A tryptophan sits on a loop beside a short helix and a β-strand in the FAD-binding PCMH-type domain of rice probable aldehyde oxidase 3. This patch is the target site for a 63-residue minibinder. Nothing here is measured: every structure and every effect on binding is a computed prediction.

Target sequence: VVVTGDGWFHPKSVEEFHRLFDSNLFDERSVKIVASNTGSGVYKDQDLHDKYINISQIPELSAINRSSKGVEIGAVVSISQAIDILSDGGAVFRKIADHLSKVASPFVRNTATIGGNIIMAQRLSFSSDIATVLLAAGSTVTIQVAAKRMCITLEEFLKQPPCDSRTLLVSISIPDWGSDDGITFQTFRAAPR

Starting binder: MSRILFVDLETKSGRVRIAARRDEDGNVYAALLNSRRDPRRVVRSDLDPDEALAIVRRERRRR

Folding the sequences together gives this model.
Amino acid sequence: VVVTGDGWFHPKSVEEFHRLFDSNLFDERSVKIVASNTGSGVYKDQDLHDKYINISQIPELSAINRSSKGVEIGAVVSISQAIDILSDGGAVFRKIADHLSKVASPFVRNTATIGGNIIMAQRLSFSSDIATVLLAAGSTVTIQVAAKRMCITLEEFLKQPPCDSRTLLVSISIPDWGSDDGITFQTFRAAPR
Amino acid sequence: MSRILFVDLETKSGRVRIAARRDEDGNVYAALLNSRRDPRRVVRSDLDPDEALAIVRRERRRR
Repeated sequence: VVVTGDGWFHPKSVEEFHRLFDSNLFDERSVKIVASNTGSGVYKDQDLHDKYINISQIPELSAINRSSKGVEIGAVVSISQAIDILSDGGAVFRKIADHLSKVASPFVRNTATIGGNIIMAQRLSFSSDIATVLLAAGSTVTIQVAAKRMCITLEEFLKQPPCDSRTLLVSISIPDWGSDDGITFQTFRAAPR
Repeated sequence: MSRILFVDLETKSGRVRIAARRDEDGNVYAALLNSRRDPRRVVRSDLDPDEALAIVRRERRRR
């Protein structure tokens, strides 16, 4: 793992990510997990003791896998990219993509990650339209803690308190419900009266 | 812990999954998936967002 000045770490694999915590370099208070390529410098007013781990260079977290079971979207995939892949799918996927296109500005869609949104959705203070839609669609998440990888439902994930820094959200999987006339998927957005 | 309300109902006619949340500005966001075992039966597909939220709240209280 290469440390780039000001306490930034850029692991290139899930294994390197976990080795950072085994190395116990500066685990005194907190480390911040980010998915950004803008982190070559820190803001001038940041504390020198803060550490950052940028996971955007881990290829597995950027992967998009389509199979007969559905679509697996890596956690650092942008909302914009997620929209593109889902738009090329069956009816339920397309309805999800359409909804995602409506919830954020183009700038946010191009810079925000789907995994970051799901992580934030564990917080009471965070409103997530994306998590709402994905929950209804039967989604699961793949997480890894140390060497152990687990797949749990999004419902189970959202019932947990916010993840600690050692827990890595790897991907979100959306099942393929097909195009059968017996399947309907609806999203709603209504302003207050 | 998330504020999204969710139920997954398995009925004789099929499966219904409902997720809903009201944000700080009062906007309602909801999603519903309906999977029918018998496609010949008519299932209401025009559920009002407030009805969806009410259903989810009722089902959560039964747990």

The tryptophan is the target's W177. The binder's third strand pairs with the target strand spanning I183 to A190, its first two strands cover the helix around T132 and L135, and its N-terminus reaches toward Q122 and L158. Below, residues numbered up to 63 belong to the binder and higher numbers to the target. Each candidate is made from the best design so far and compared with it.

## Candidate 1: F6→M + L47→R

The binder's F6, on the first strand, rests against the target's L135 and E155, while L47, in a loop, only grazes F188. The candidate scores below the starting design and is set aside.

M6 keeps the same partners, and R47 finds no lasting one. Nearby, R3 loses L124 and I4 loses T132. A flexible methionine may support this corner less well than a ring, though either edit could be responsible.

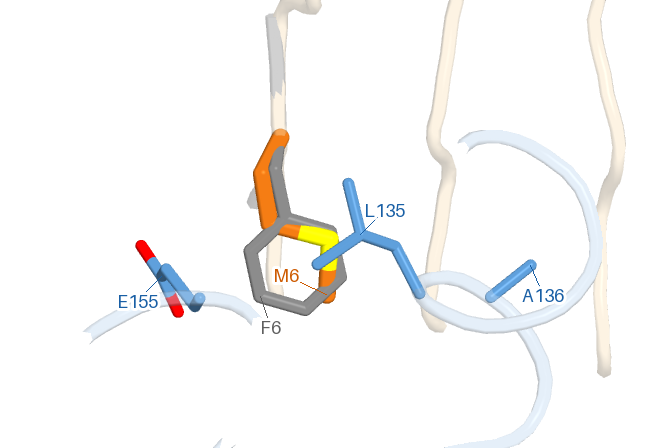
F6→M beside L135, A136 and E155, with the old side chain gray, the new one orange and the target's residues blue. Only one of the repeated predictions is pictured each time, with dashes for its possible hydrogen bonds; only those that persist from model to model count as bonds in the text.

## Candidate 2: N34→F + D46→P

N34, on the third strand, shares a backbone hydrogen bond with the target's T184, and the loop residue D46 brushes Q186. Together the edits are predicted to boost binding, and both are carried forward.

Neither position changes its contacts. Instead, R21 gains S128 and T132 and the backbone of R22 bonds to S127, while R17 loses its hydrogen bonds to L135 and A136, and A19 leaves A136. The benefit may be indirect, perhaps from proline stiffening the loop, but the two edits cannot be separated.

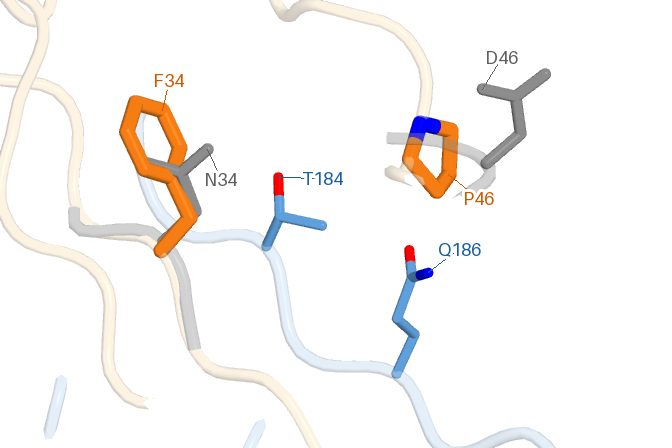
N34→F and D46→P with the target's T184 and Q186.

## Candidate 3: R21→E + A30→Q

R21, on the second strand, now hydrogen-bonds to S127, lies against S128 and T132, and forms a salt bridge with D129. A30 pairs with the backbone of F188 and touches that residue. This candidate scores far below the best design so far and is dropped.

The model cannot place the binder reliably, so there are no new contacts to read. Glutamate would bring a negative charge close to the target's D129, and glutamine might crowd F188. Either could upset the fit.

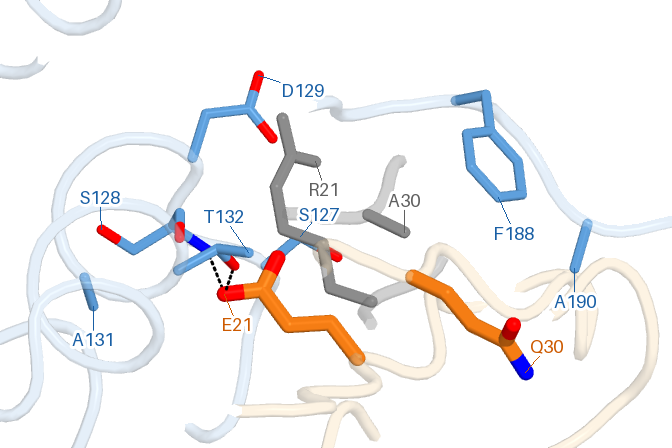
R21→E and A30→Q with target residues including S127, D129, T132 and F188.

## Candidate 4: Y29→L + F34→I

Both positions lie on the third strand, where Y29 leans on the target's R189 and F34 bonds to T184 through the backbone. The pair is predicted to diminish binding greatly, and neither edit is kept.

Again no trustworthy binding arrangement emerges. Isoleucine generally suits strands and can make the same backbone bond, so losing the flat ring at 29 is the likelier cause, although that remains an inference.

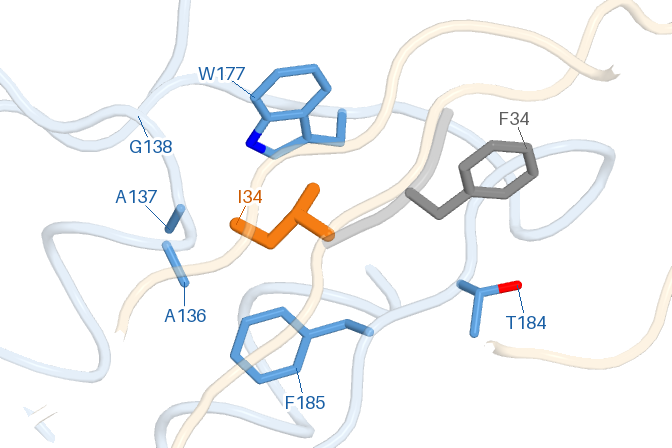
F34→I, with the variant laid onto the earlier design's pose, near W177, T184 and F185.

## Candidate 5: Y29→F

This edit removes only the hydroxyl from Y29, whose contact is with R189. The resulting binder is predicted to bind more tightly and becomes the best design so far.

F29 settles among the target's V103, D129, T132, V133, T187 and R189, between the helix and the strand. A31 gains T132 and R17 recovers its hydrogen bonds to L135 and A136, although R21 lets go of S128, D129 and T132. Burying a hydroxyl without a good partner is costly, so removing it probably lets the ring sink into this partly nonpolar pocket.

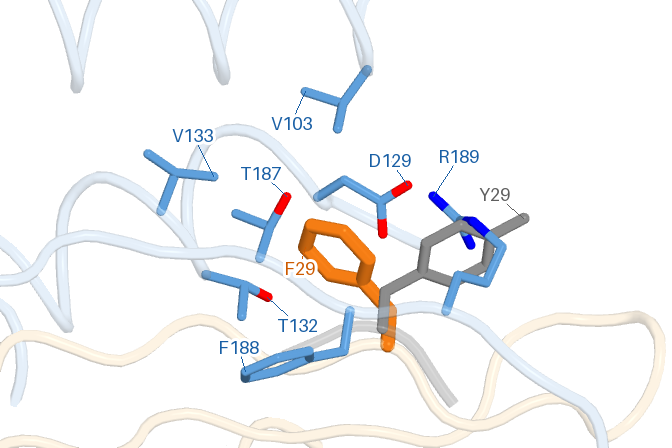
Y29→F among V103, D129, T132, V133, T187, F188 and R189.

## Candidate 6: A31→L

Two places along the same strand, A31 points its methyl group at the target's T132 and V133. With leucine here, the score falls far below that of the best design so far, and alanine stays.

The prediction no longer settles on a dependable complex. There is probably little room against the helix, and a larger side chain would push the paired strands apart.

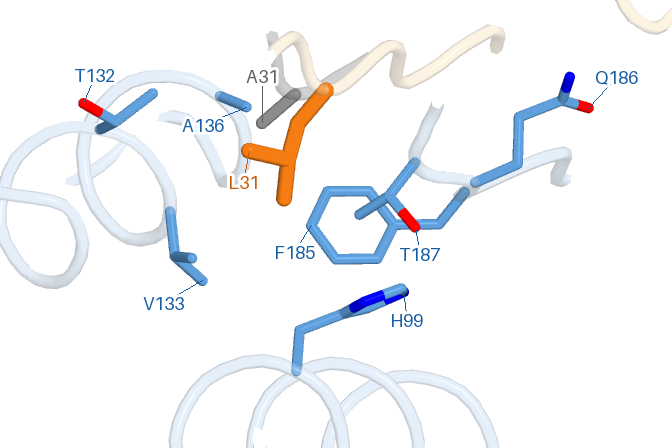
A31→L with target residues including T132, V133, A136 and F185.

## Candidate 7: R21→M + F29→W

R21 touches and hydrogen-bonds to S127, and F29 fills the pocket by V103 and V133. Predicted binding is essentially unchanged, so the edits are not adopted.

M21 lies against S127 and S128. W29 contacts those serines, D129 and R189 but misses V103 and V133, suggesting that the larger ring sits nearer the pocket's mouth. R3 gains a hydrogen bond to L124 while R17 loses those to L135 and A136, so gains and losses may cancel. A positive charge at 21 appears dispensable, at least in this combination.

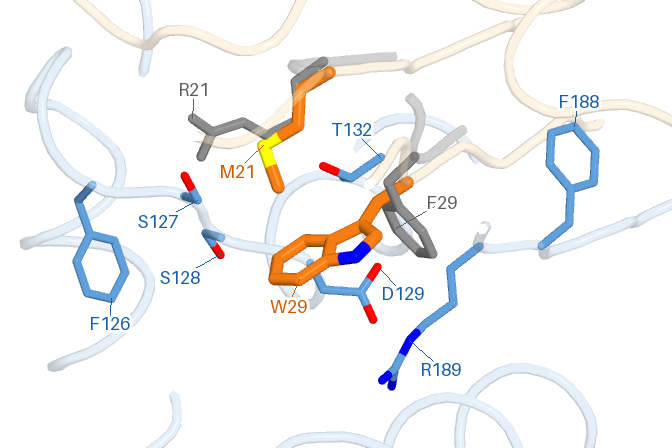
F29→W and R21→M with target residues including S127, S128, D129 and R189.

## Candidate 8: N27→Q + P49→A

N27, early in the third strand, touches the target's A190 and A191. P49, in the binder's helix, sits against F188, R189 and A190. The candidate scores above the best design so far and takes its place, with both edits.

The longer Q27 reaches P192, while A49 keeps proline's partners. The extra reach may help, or alanine may let the helix sit more comfortably on the target strand. This comparison cannot tell which.

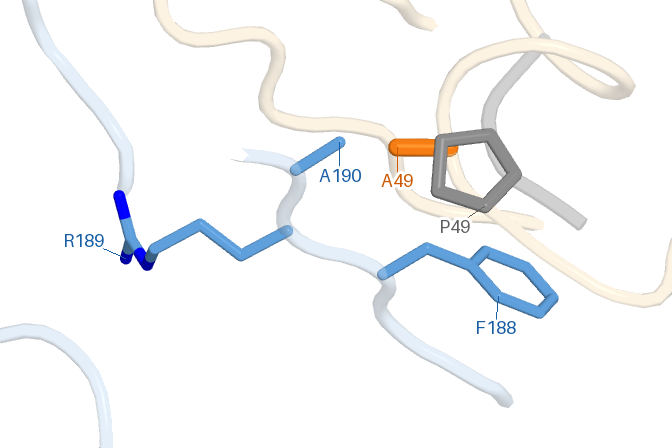
P49→A against the target's F188, R189 and A190.

## Candidate 9: R3→A + L33→F

R3, near the N-terminus, lies along the target's L124, and L33 on the third strand meets W177 and F185. The score stays about level, and the best design so far is retained.

A3 hardly reaches L124, whereas F33 adds A136 and I183 to leucine's partners. Elsewhere, L32 gains F188, A31 loses V133 and R17 loses its bond to L135. The hydrophobic patch by W177 seems to accept a ring, but any gain may be offset by these losses or by shortening R3.

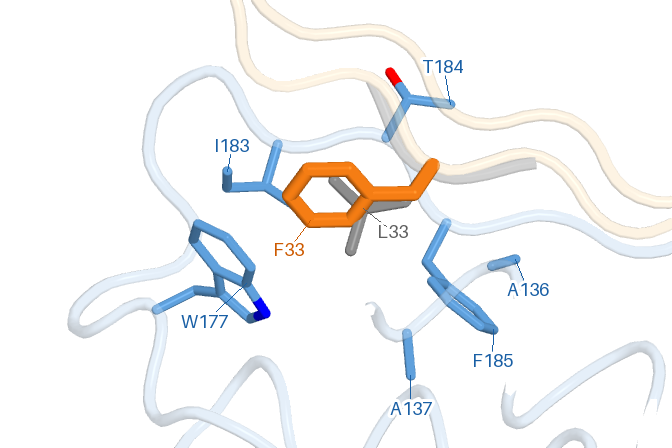
L33→F with target residues including A136, W177, I183 and F185.

## Candidate 10: S2→F

S2 hydrogen-bonds to the backbone of the target's A121, makes backbone bonds with Q122 and L158, and nestles against L158. Phenylalanine is predicted to diminish binding and is not kept.

F2 holds no consistent contact, and M1 gives up its backbone bonds to Q122 and L124, resting on L124 and S125 instead. A small polar residue probably pins the terminus in a spot that a bulky ring cannot enter.

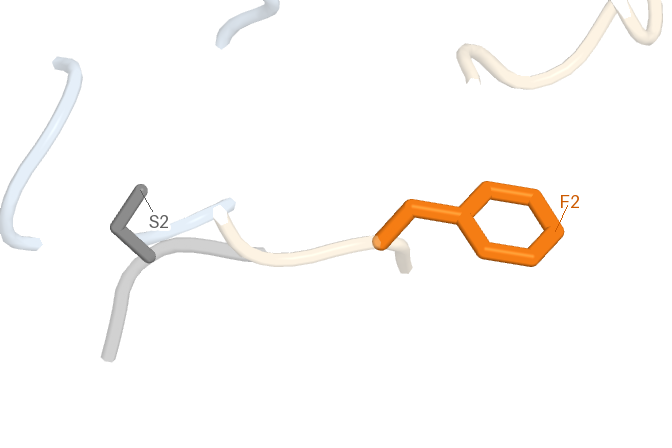
S2→F, with the old binder laid onto the new pose and no target residue close enough to be drawn.

## Candidate 11: A49→L

A49 faces the target's F188, R189 and A190 from the binder's helix. The leucine version is predicted to bind more weakly, so alanine remains.

L49 keeps F188 and A190 but loses R189. Farther off, P39 leaves G182 and M1 leaves K159, while S35 gains W177. The added bulk may prop the helix away from the strand and shift the binder.

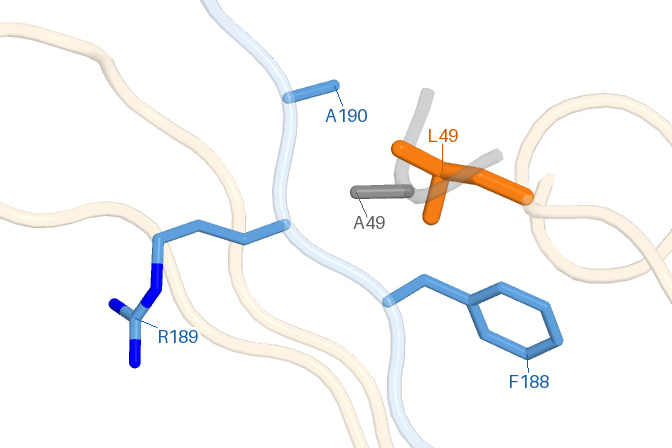
A49→L beside F188, R189 and A190.

## Candidate 12: R21→K + F34→Y

Here R21 bonds to the backbone of the target's L124 and touches S127, while F34 pairs with the backbone of T184. The edits make little difference to the score and are left behind.

K21 hydrogen-bonds to S127, touches S128 and forms a salt bridge with D129. Y34 keeps the backbone bond and also rests on T184. These extra contacts bring no clear gain, perhaps because exposed polar groups are already well satisfied by water.

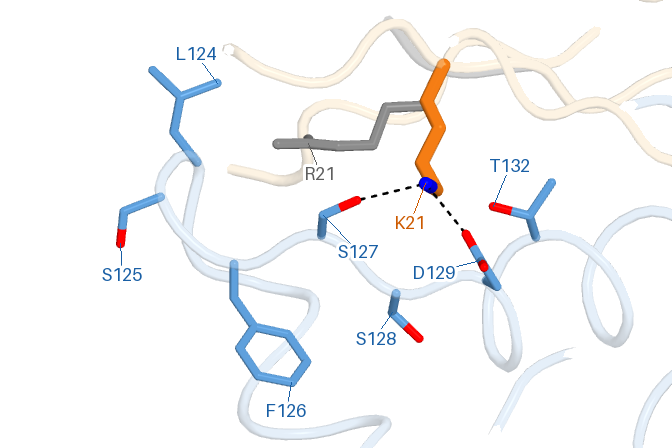
R21→K with target residues including L124, S127, S128 and D129.

## Candidate 13: M1→Y + A49→W

M1 makes backbone bonds with the target's Q122 and L124 and touches K159, while A49 lies against F188, R189 and A190. This design scores below the best so far and is discarded.

Y1 keeps those bonds, adds one to Q160, and trades K159 for L124 and P161. W49 retains only A190, and P39 again leaves G182. Given the result with leucine, bulk at 49 is the likelier cause, and the effect of tyrosine alone is unknown.

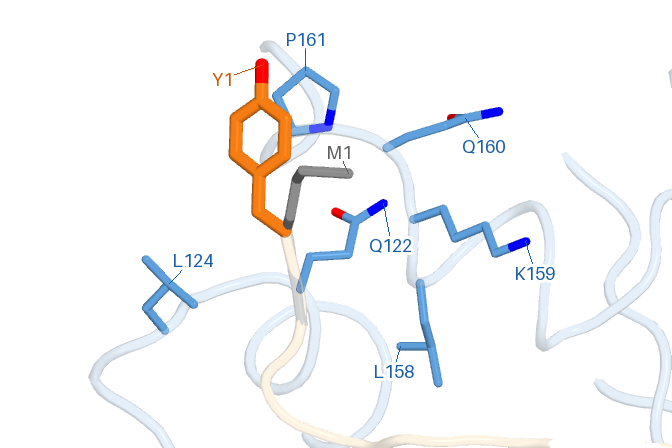
M1→Y with target residues including Q122, L124, K159, Q160 and P161.

## Candidate 14: A19→R

A19, on the second strand, sits against T132 and L135 of the target helix. Arginine is predicted to weaken binding sharply and is not carried forward.

R19 touches L135 and A136 and forms a salt bridge with E155, but it loses T132, and M1 loses its hold on Q122, L124 and K159. The long side chain probably needs more room than this spot offers, displacing the binder at a cost the salt bridge cannot repay.

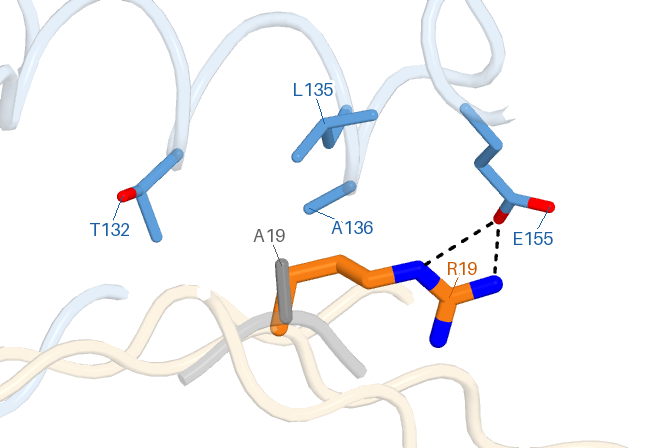
A19→R near T132, L135, A136 and E155.

## Candidate 15: R17→H + A49→P

R17, on the second strand, hydrogen-bonds to the backbone of the target's L135 and A136 and lies against A136, G138 and W177. A49, touching F188, R189 and A190, reverts to its original proline. The candidate is predicted to bind more weakly, and both edits are dropped.

H17 keeps A136 and W177 but loses the bond to L135 and the contact with G138. P49 touches only F188. Histidine may be too short to cap the end of the target helix as arginine does, though proline could also contribute.

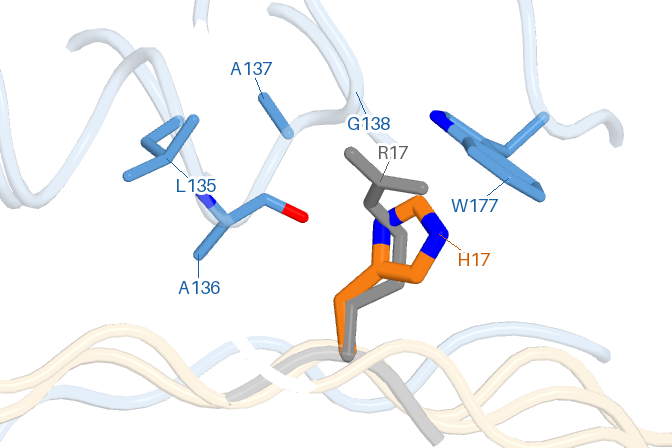
R17→H with L135, A136, A137, G138 and W177.

## What the target wants

The best design overall is candidate 8, which carries N27→Q + Y29→F + N34→F + D46→P + P49→A. It scores far above the start, and its interface is predicted with confidence.

Final binder: MSRILFVDLETKSGRVRIAARRDEDGQVFAALLFSRRDPRRVVRSPLDADEALAIVRRERRRR

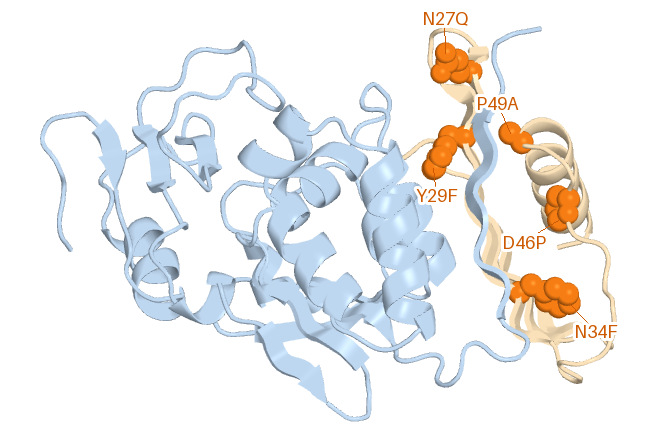
The whole final complex, with the target pale blue, the binder pale orange and side chains that differ from the start as orange spheres.

The predictions favor a binder strand that pairs with the target's backbone from G182 to A190, using positions 28, 30, 32, 34 and 36. On that strand, position 29 does best with phenylalanine in the pocket by V103 and V133, the only gain traced to a single edit. Position 33 suits leucine, and apparently phenylalanine, against W177 and F185.

Where the binder presses on the target's helix or strand, the predictions favor small side chains: alanine at 19, 31 and 49. They also favor serine at 2 to anchor the terminus and, less certainly, arginine at 17 to reach the backbone of L135 and A136 and phenylalanine at 6 over L135. Positions 21 and 34 appear more forgiving.

The main thing to avoid is bulk at 2, 19, 31 or 49, even when it offers a new salt bridge. Paired edits also cast suspicion on an acid at 21 near D129, a larger residue at 30 and the loss of the ring at 29.